The binder covered a mostly helical surface of a rubrerythrin diiron-binding domain-containing protein from Planctomycetota, where exposed hydrophobic side chains lay among charged ones.

Target sequence: MAQILKLINDDEALRIASNLEKEGYSFYTAVAKNTKDSDSKRMFTQLAEAEKKHLAVFEELRANLHARKGQIPWGEEDDLVSAYLRNLIDTGIFTGSEKKSAVKKKDITETEACRVGIQTEKDSILFFGEASRLCRDRRGRKMFKSLIDEEKQHLTDLARHLRHLRQKKG

Starting design, an 82-residue minibinder: GESAEARLRRLRASVIRLLRRIYHFLMTLKAQLESGDDDGDLAPFYTEEEVEAKADAILAFLRANGITFEELEEEAEEERRR

The predicted pose of the binder on its target:
């Protein structure tokens, strides 16, 4: 019982991680396009590129995991699994509705975009932290730990930028 | 092989396991913040209110998916015995 509760299938962890990175990439790309301040735009663009890089790494790890285990590589979406993941994103756990709202709004403030970004990085750190502890594959564990360090840097950068923006507003 | 329904069951179970662990981590972080200790890697970025709100959202999701508080306590106790 306890061993089952401590373990997660590595492919499932990487699939969830890929969906989180896709959502983050979409969010940062949209806010970068709509942001006028050059420093904020540069930061959001860099964060979007980081999310895109993370997604590519997760997809490569999933492909390597499937090849190593003799499994058929993913590339086909399972309608039930895809629907479940979309519904999960829409809960309050992963800040999904706020990110989707930000993508739709053309006039989101830099302050609000930073706030949503901070929550996005926090969600990733929480998930990658526990996914790392449950991941059976050594490469997956190492990657989650490396990503946690990077996400902490992003969180620090966003928090500093938010403080700067708030000081300008008084 | 494996049917779509079986894959969904495994994914749902994995999500529930992850969320349960995140919930317990947040309760540990909450206790740390309540004691005034914010020296941890993540403590400087959280308030008690933020931790409570995230934990409540996770608990609500778990309850909506048929996981009771009693089940969470039972799993936590079994984990401590190992």
């Amino acid at each position: 019982m306890a061993q089952i509760l401590k373990l997660i299938n590595d492919d499932e962890a990487l699939r969830i991680a890929s969906n989180l990175e896709k959502e983050g990439y979409s969010f940062y790309t949209a806010v970068a396009k709509n942001t006028k301040d050059s420093d904020s735009k540069r930061m959001f663009t860099q964060l979007a590129e980081a999310e895109k890089k993370h997604l590519a790494v997760f997809e490569e790890l999933r492909a390597n995991l499937h090849a190593r285990k003799g499994q058929i590589p993913w590339g086909e979406e399972d309608d039930l699994v895809s629907a479940y993941l979309r519904n999960l994103i829409d809960t309050g756990i992963f800040t999904g509705s706020e990110k989707k709202s930000a993508v739709k709004k053309k006039d989101i403030t830099e302050t609000e975009a930073c706030r949503v970004g901070i929550q996005t990085e926090k969600d990733s750190i929480l998930f990658f932290g526990e996914a790392s502890r449950l991941c059976r594959d050594r490469r997956g564990r190492k990657m989650f730990k490396s990503l946690i360090d990077e996400e902490k840097q992003h969180l620090t950068d966003l928090a500093r930028h938010l403080r700067h923006l708030r000081q300008k507003k008084g | 092989g494996e049917s779509a329904e079986a894959r969904l069951r495994r994914l749902r179970a994995s999500v529930i396991r992850l969320l349960r662990r995140i919930y317990h981590f947040l309760m540990t972080l909450k206790a740390q913040l309540e004691s005034g200790d914010d020296d941890g890697d993540l403590a400087p970025f959280y308030t008690e209110e933020e931790v409570e709100a995230k934990a409540d959202a996770i608990l609500a999701f778990l309850r909506a998916n048929g996981i009771t508080f009693e089940e969470l306590e039972e799993e936590a106790e079994e984990e401590r015995r190992r």

The binder's first helix ran across the target from L80 and Y84 past I8 to L126 and E130. The following loop reached target K152 and L155, and the second helix met K122, D123 and I93. All structures and outcomes here were computed, not measured, with each change judged by a structure prediction model's assessment of the interface. Every variant was built on the reference, meaning the best design so far, and substitutions always refer to the binder.

In terms of predicted binding, E50M was a large step backward from the reference. E50, in the second helix, had formed a salt bridge with target K122. Methionine still lay against that lysine but could not pair with its charge, which suggests that the carboxylate mattered more than simple contact.

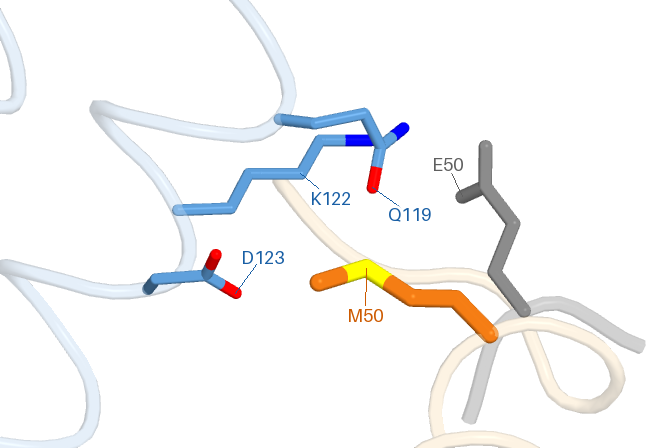
E50M beside target Q119, K122 and D123, with the old side chain in gray, the new one in orange and target residues in blue. Each close-up shows one of several predicted models, with close polar atoms joined by dashes; the text follows the consensus of the predictions, so the two can differ.

With E75R, modelled engagement of the target persisted essentially unchanged. Position 75 sat in the third helix, and neither side chain made lasting contact with the target, which may be why reversing the charge was tolerated.

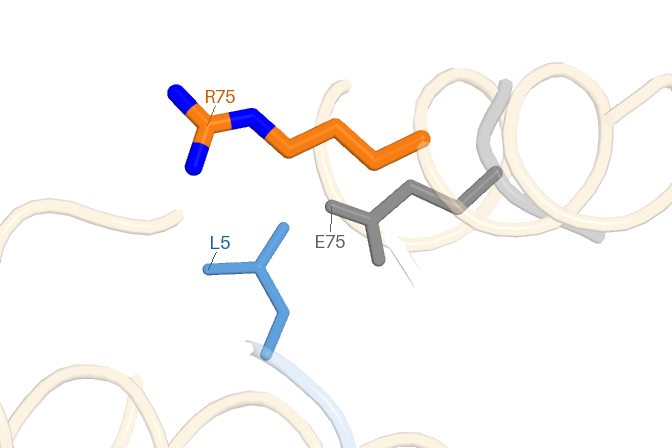
E75R shown with target L5.

Checked in silico, E5A/R7K looked like a wash. At the start of the first helix, alanine gave up the contact E5 had made with target L80. Lysine only grazed target D78 and V81, where R7 had formed a salt bridge with D78. Neither original interaction seemed essential.

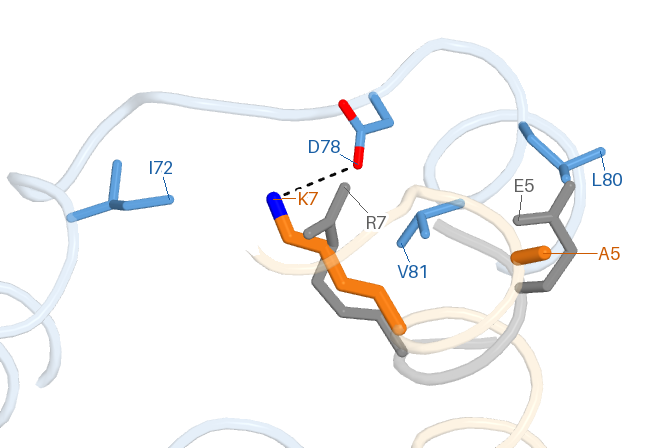
E5A/R7K near target D78, L80 and V81.

E5L probably made no difference to binding, according to the model. Leucine might seem a natural partner for target L80, yet it made no stable contact where glutamate had touched that residue. A nearby hydrophobic partner did not guarantee packing.

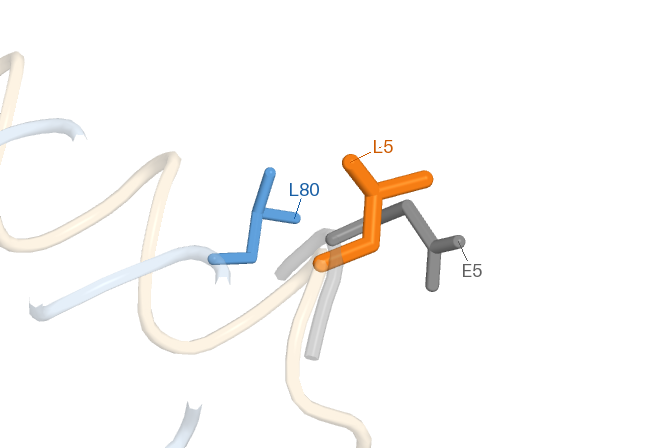
E5L shown with target L80.

For predicted binding, L42I/E50R was a major setback, and the model could no longer place the binder reliably. L42, in the loop, had rested on target I125, and isoleucine moved its branch closer to the backbone. Arginine replaced the acidic partner of target K122 with a like charge. Given the E50M result, position 50 was the likelier cause, although L42I was not tested alone.

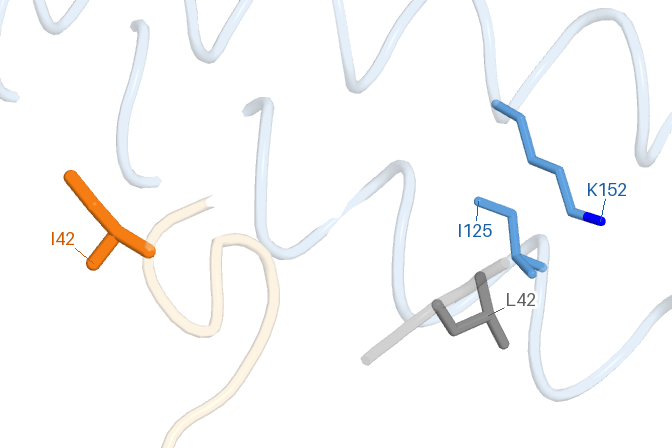
L42I near target I125 and K152, with the variant laid onto the reference's pose.

With F25R, computed engagement of the target intensified, and this variant became the reference. F25, in the first helix, had lain against target L126. Arginine lost that contact and sat near target R133, normally an unfavorable pairing, while binder I22 also lost its contact with L126. In the loop, however, Y46 gained packing on L126 and a hydrogen bond to the backbone of target K122, and F45 reached target K152. The loop may have settled better without the phenylalanine, but the arginine's own contacts did not explain the gain.

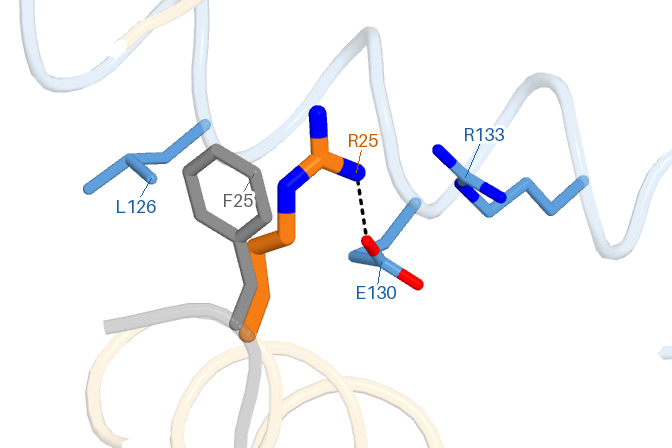
F25R beside target L126, E130 and R133.

In silico, R17K/L18D looked like a severe downgrade, with no dependable placement of the binder. R17 had touched target L5 and hydrogen-bonded to its backbone, while L18 had nestled against target I8, F127 and E130. Lysine preserved the charge at 17, but aspartate put a carboxylate where it would face hydrophobic side chains and another acid. That seemed the more damaging change, though the two were not separated.

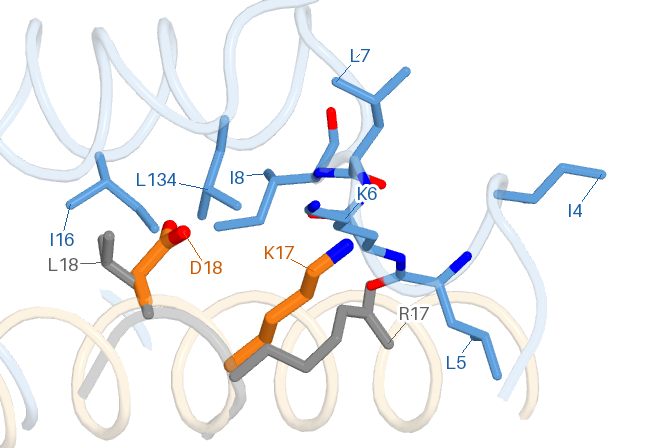
R17K/L18D near target L5, I8, I16 and L134, with the variant superimposed on the reference's pose.

L11V was predicted to make little difference to binding. Valine kept the contacts that leucine had made with target E12, Y84 and L85, and also touched V81. This site midway along the first helix apparently accepted a smaller hydrophobic side chain, but L11 stayed in the reference.

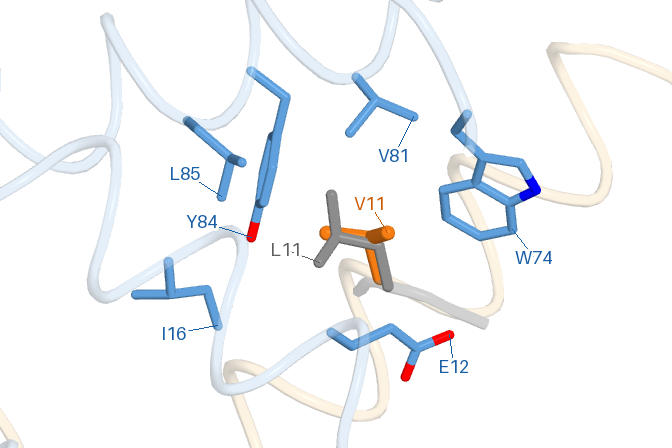
L11V among target E12, I16, V81, Y84 and L85.

In terms of expected binding, S14D/L26E fell far behind the reference, leaving the binder's position uncertain. S14 had fitted against target I8 and E12 and hydrogen-bonded to E12, so aspartate would have set one acid against another. L26 had packed on target L126, a poor partner for glutamate. Either mismatch could have been responsible.

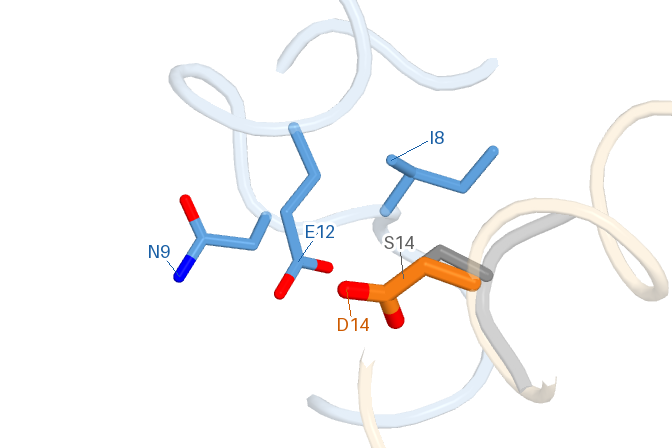
S14D near target I8, N9 and E12, with the variant laid onto the reference's pose.

Modelled engagement strengthened with R17A/Y46F, and both substitutions were carried forward. Alanine gave up the arginine's packing and backbone hydrogen bond with target L5 and touched I8 instead. In the loop, phenylalanine kept the tyrosine's packing on target K122 and L126 but lost its hydrogen bond to the K122 backbone. Both hydrogen bonds were evidently dispensable. Nonpolar contact may have suited these sites better, but the gain could not be assigned to either substitution.

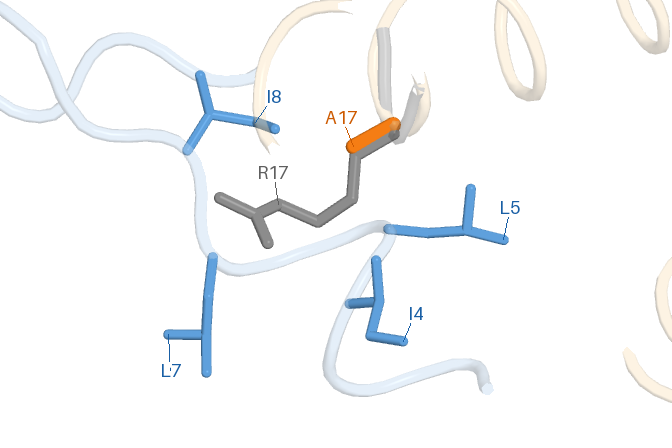
R17A beside target I4, L5, L7 and I8.

Evaluated computationally, R7V/R10N looked about even with the reference. Valine traded the salt bridge with target D78 for contact with E77. Asparagine only brushed target E12, with which R10 had formed a salt bridge. Binder A4 and L11 gained contacts with target E77 and V81, respectively, so either these compensated or the salt bridges had contributed little.

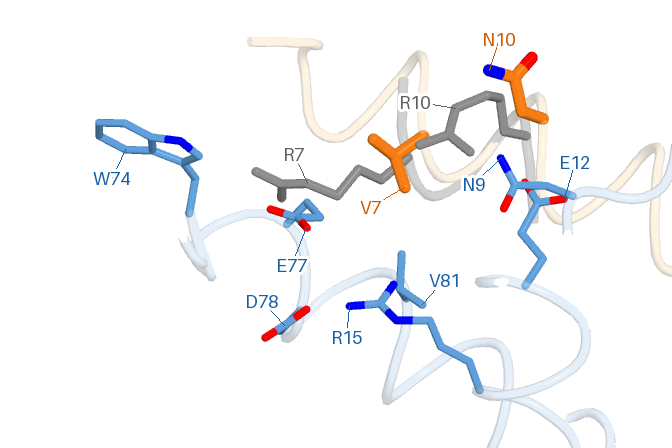
R7V/R10N near target E12, E77, D78 and V81.

L11A/A17P/F46Y/F61R probably impaired binding, by the model's estimate. Alanine at 11 touched only target V81, abandoning E12, I16, Y84 and L85. Proline at 17 lost target I8 and risked distorting the first helix, since it cannot donate a backbone hydrogen bond. Tyrosine at 46 kept target K122 but not L126. In the second helix, arginine merely skimmed the area around target L88 and I93, where F61 had packed. The broad loss of hydrophobic contact was a plausible cause, with no single substitution isolated.

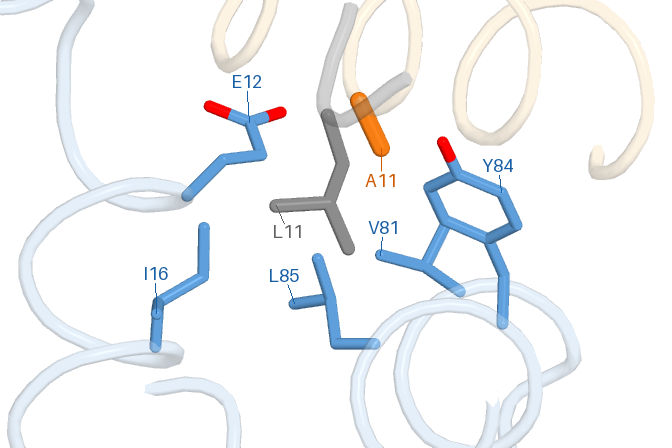
L11A among target E12, I16, V81, Y84 and L85.

For predicted binding, F45Y/F46L was a step down from the reference. Tyrosine at 45 preserved both the backbone hydrogen bond to target K122 and the packing on K152 and L155. Leucine at 46 still touched K122 but no longer reached target L126, making it the more apparent weakness in the loop.

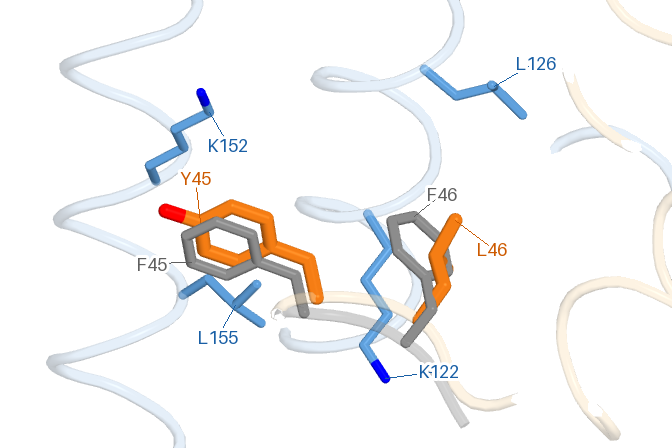
F45Y/F46L beside target K122, L126, K152 and L155.

Computed engagement of the target waned with F46L/R82E. Position 82, the binder's C-terminus, had no persistent target contact before or after. Leucine at 46 again kept target K122 and lost L126. Seeing the same loss with a different accompanying substitution strengthened the inference that this site needed the reach of an aromatic ring.

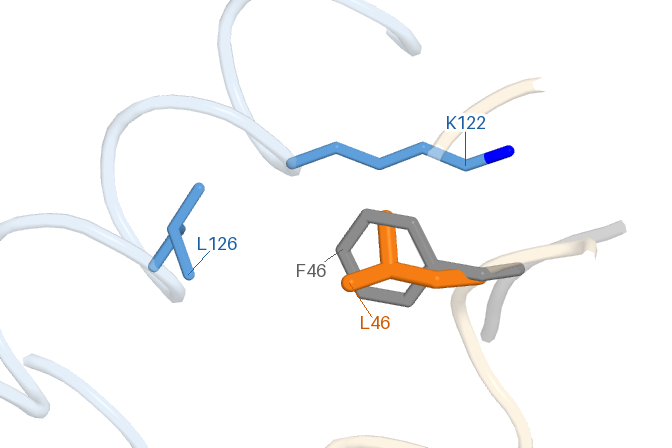
F46L shown with target K122 and L126.

Checked in silico, S14T looked like an upgrade, and it joined the reference. Threonine kept the serine's contacts with target I8 and E12 and added A13, while the hydrogen bond moved from E12 to the backbone of target N9. Binder R10 and L18 also gained packing on target N9 and A131, respectively. The extra methyl group plausibly filled a small space while the hydroxyl kept a polar partner.

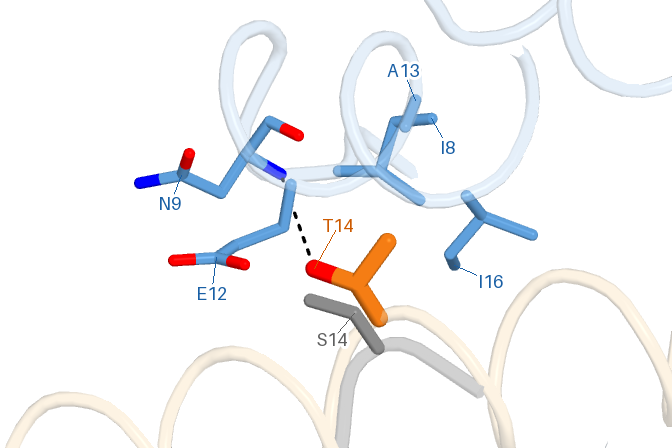
S14T among target I8, N9, E12, A13 and I16.

V15S/L18I/V51A/R63Q probably improved binding in the model, and all four substitutions were kept. Serine at 15 exchanged the valine's packing on target I16 and L88 for a hydrogen bond to Y84. Isoleucine at 18 retained target I8, F127 and A131 but lost E130. Positions 51 and 63, in the second helix, had no regular target contact in either form, although their neighbors A57 and F61 gained packing on target I93 and Y84, respectively. The new hydrogen bond and closer seating of that helix could both have helped, but the individual contributions remained unknown.

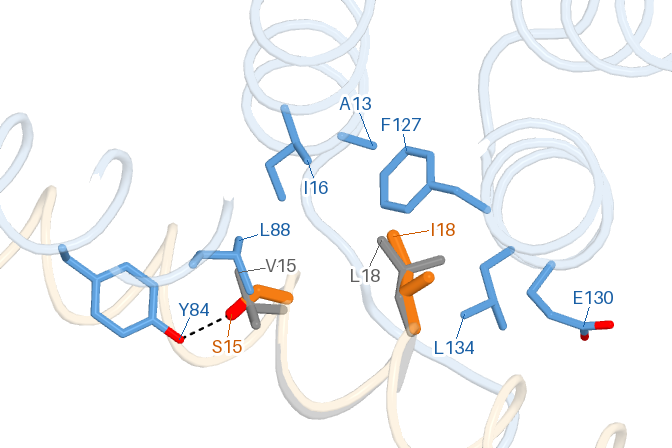
V15S/L18I near target I16, Y84, L88, F127 and E130.

In terms of predicted binding, A4Q/R82E was neither a gain nor a loss. Glutamine touched target D78 just as alanine had, and glutamate at 82 lost only a faint contact with target M1 and A2. Both ends of the binder seemed permissive. This also made R82E a less likely cause of the earlier decline with F46L/R82E.

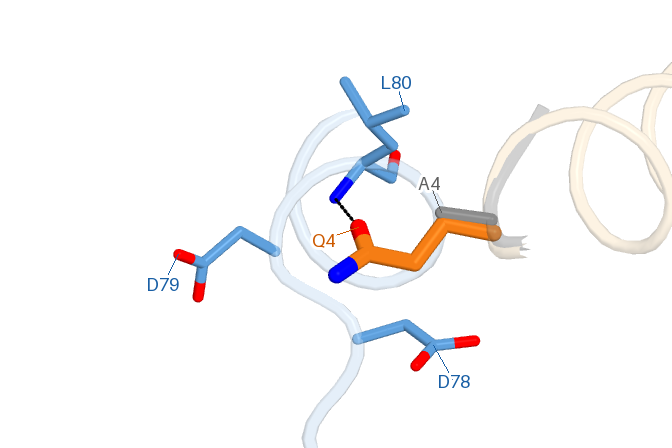
A4Q beside target D78, D79 and L80.

With R7K/F61Y, modelled engagement held steady. Lysine preserved the salt bridge with target D78. Tyrosine kept the ring against target L88 and I93 and replaced packing on Y84 with a hydrogen bond to it. Both changes conserved the essential chemistry, and the added hydrogen bond brought no evident benefit, so neither was kept.

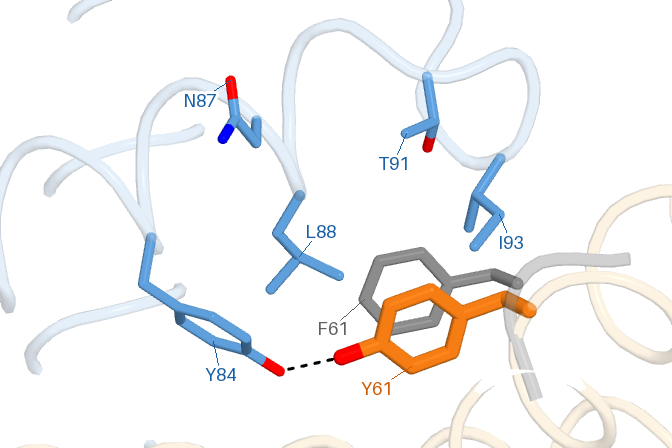
F61Y among target Y84, N87, L88, T91 and I93.

The best design overall carried S14T/V15S/R17A/L18I/F25R/Y46F/V51A/R63Q. It was predicted to bind far better than the starting design, with a confidently modelled interface.

Final sequence: GESAEARLRRLRATSIAILRRIYHRLMTLKAQLESGDDDGDLAPFFTEEEAEAKADAILAFLQANGITFEELEEEAEEERRR

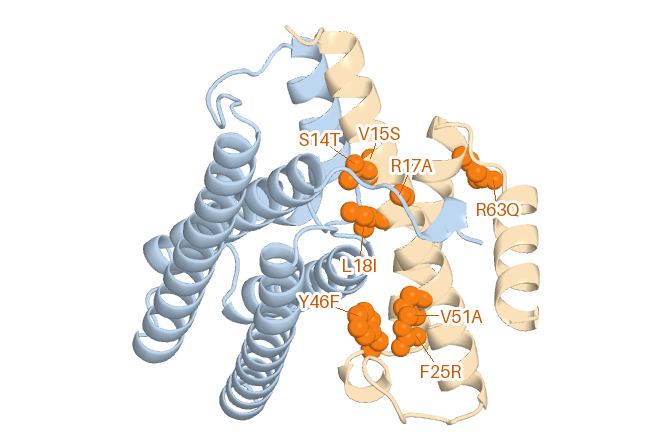
The final complex, with the target in pale blue, the binder in pale orange and side chains that differ from the start as orange spheres.

Taken together, the predictions favored a largely hydrophobic first-helix face with a few small polar residues. Binder position 11 suited leucine or valine against target Y84 and L85, position 18 suited leucine or isoleucine against target I8 and F127, and I22 and L26 covered target L126. Threonine was preferred at binder position 14, beside the target's N9 backbone. Alanine at 17 and serine at 15 were supported only in combination with other changes, while arginine beat phenylalanine at 25 for unclear reasons.

Beyond that helix, the predictions favored an aromatic residue at binder position 46, with phenylalanine spanning target K122 and L126, and phenylalanine or tyrosine at 61 over target L88 and I93. Glutamate at binder position 50, paired with target K122, was the best-supported charged interaction. Binder positions 4, 5, 7, 10, 75 and 82 tolerated the changes tried.

The clearest thing to avoid was removing that glutamate's charge, followed by putting leucine at 46. The combined variants also argued, less directly, against acids at binder positions 14, 18 and 26, alanine at 11, proline at 17 and arginine at 61.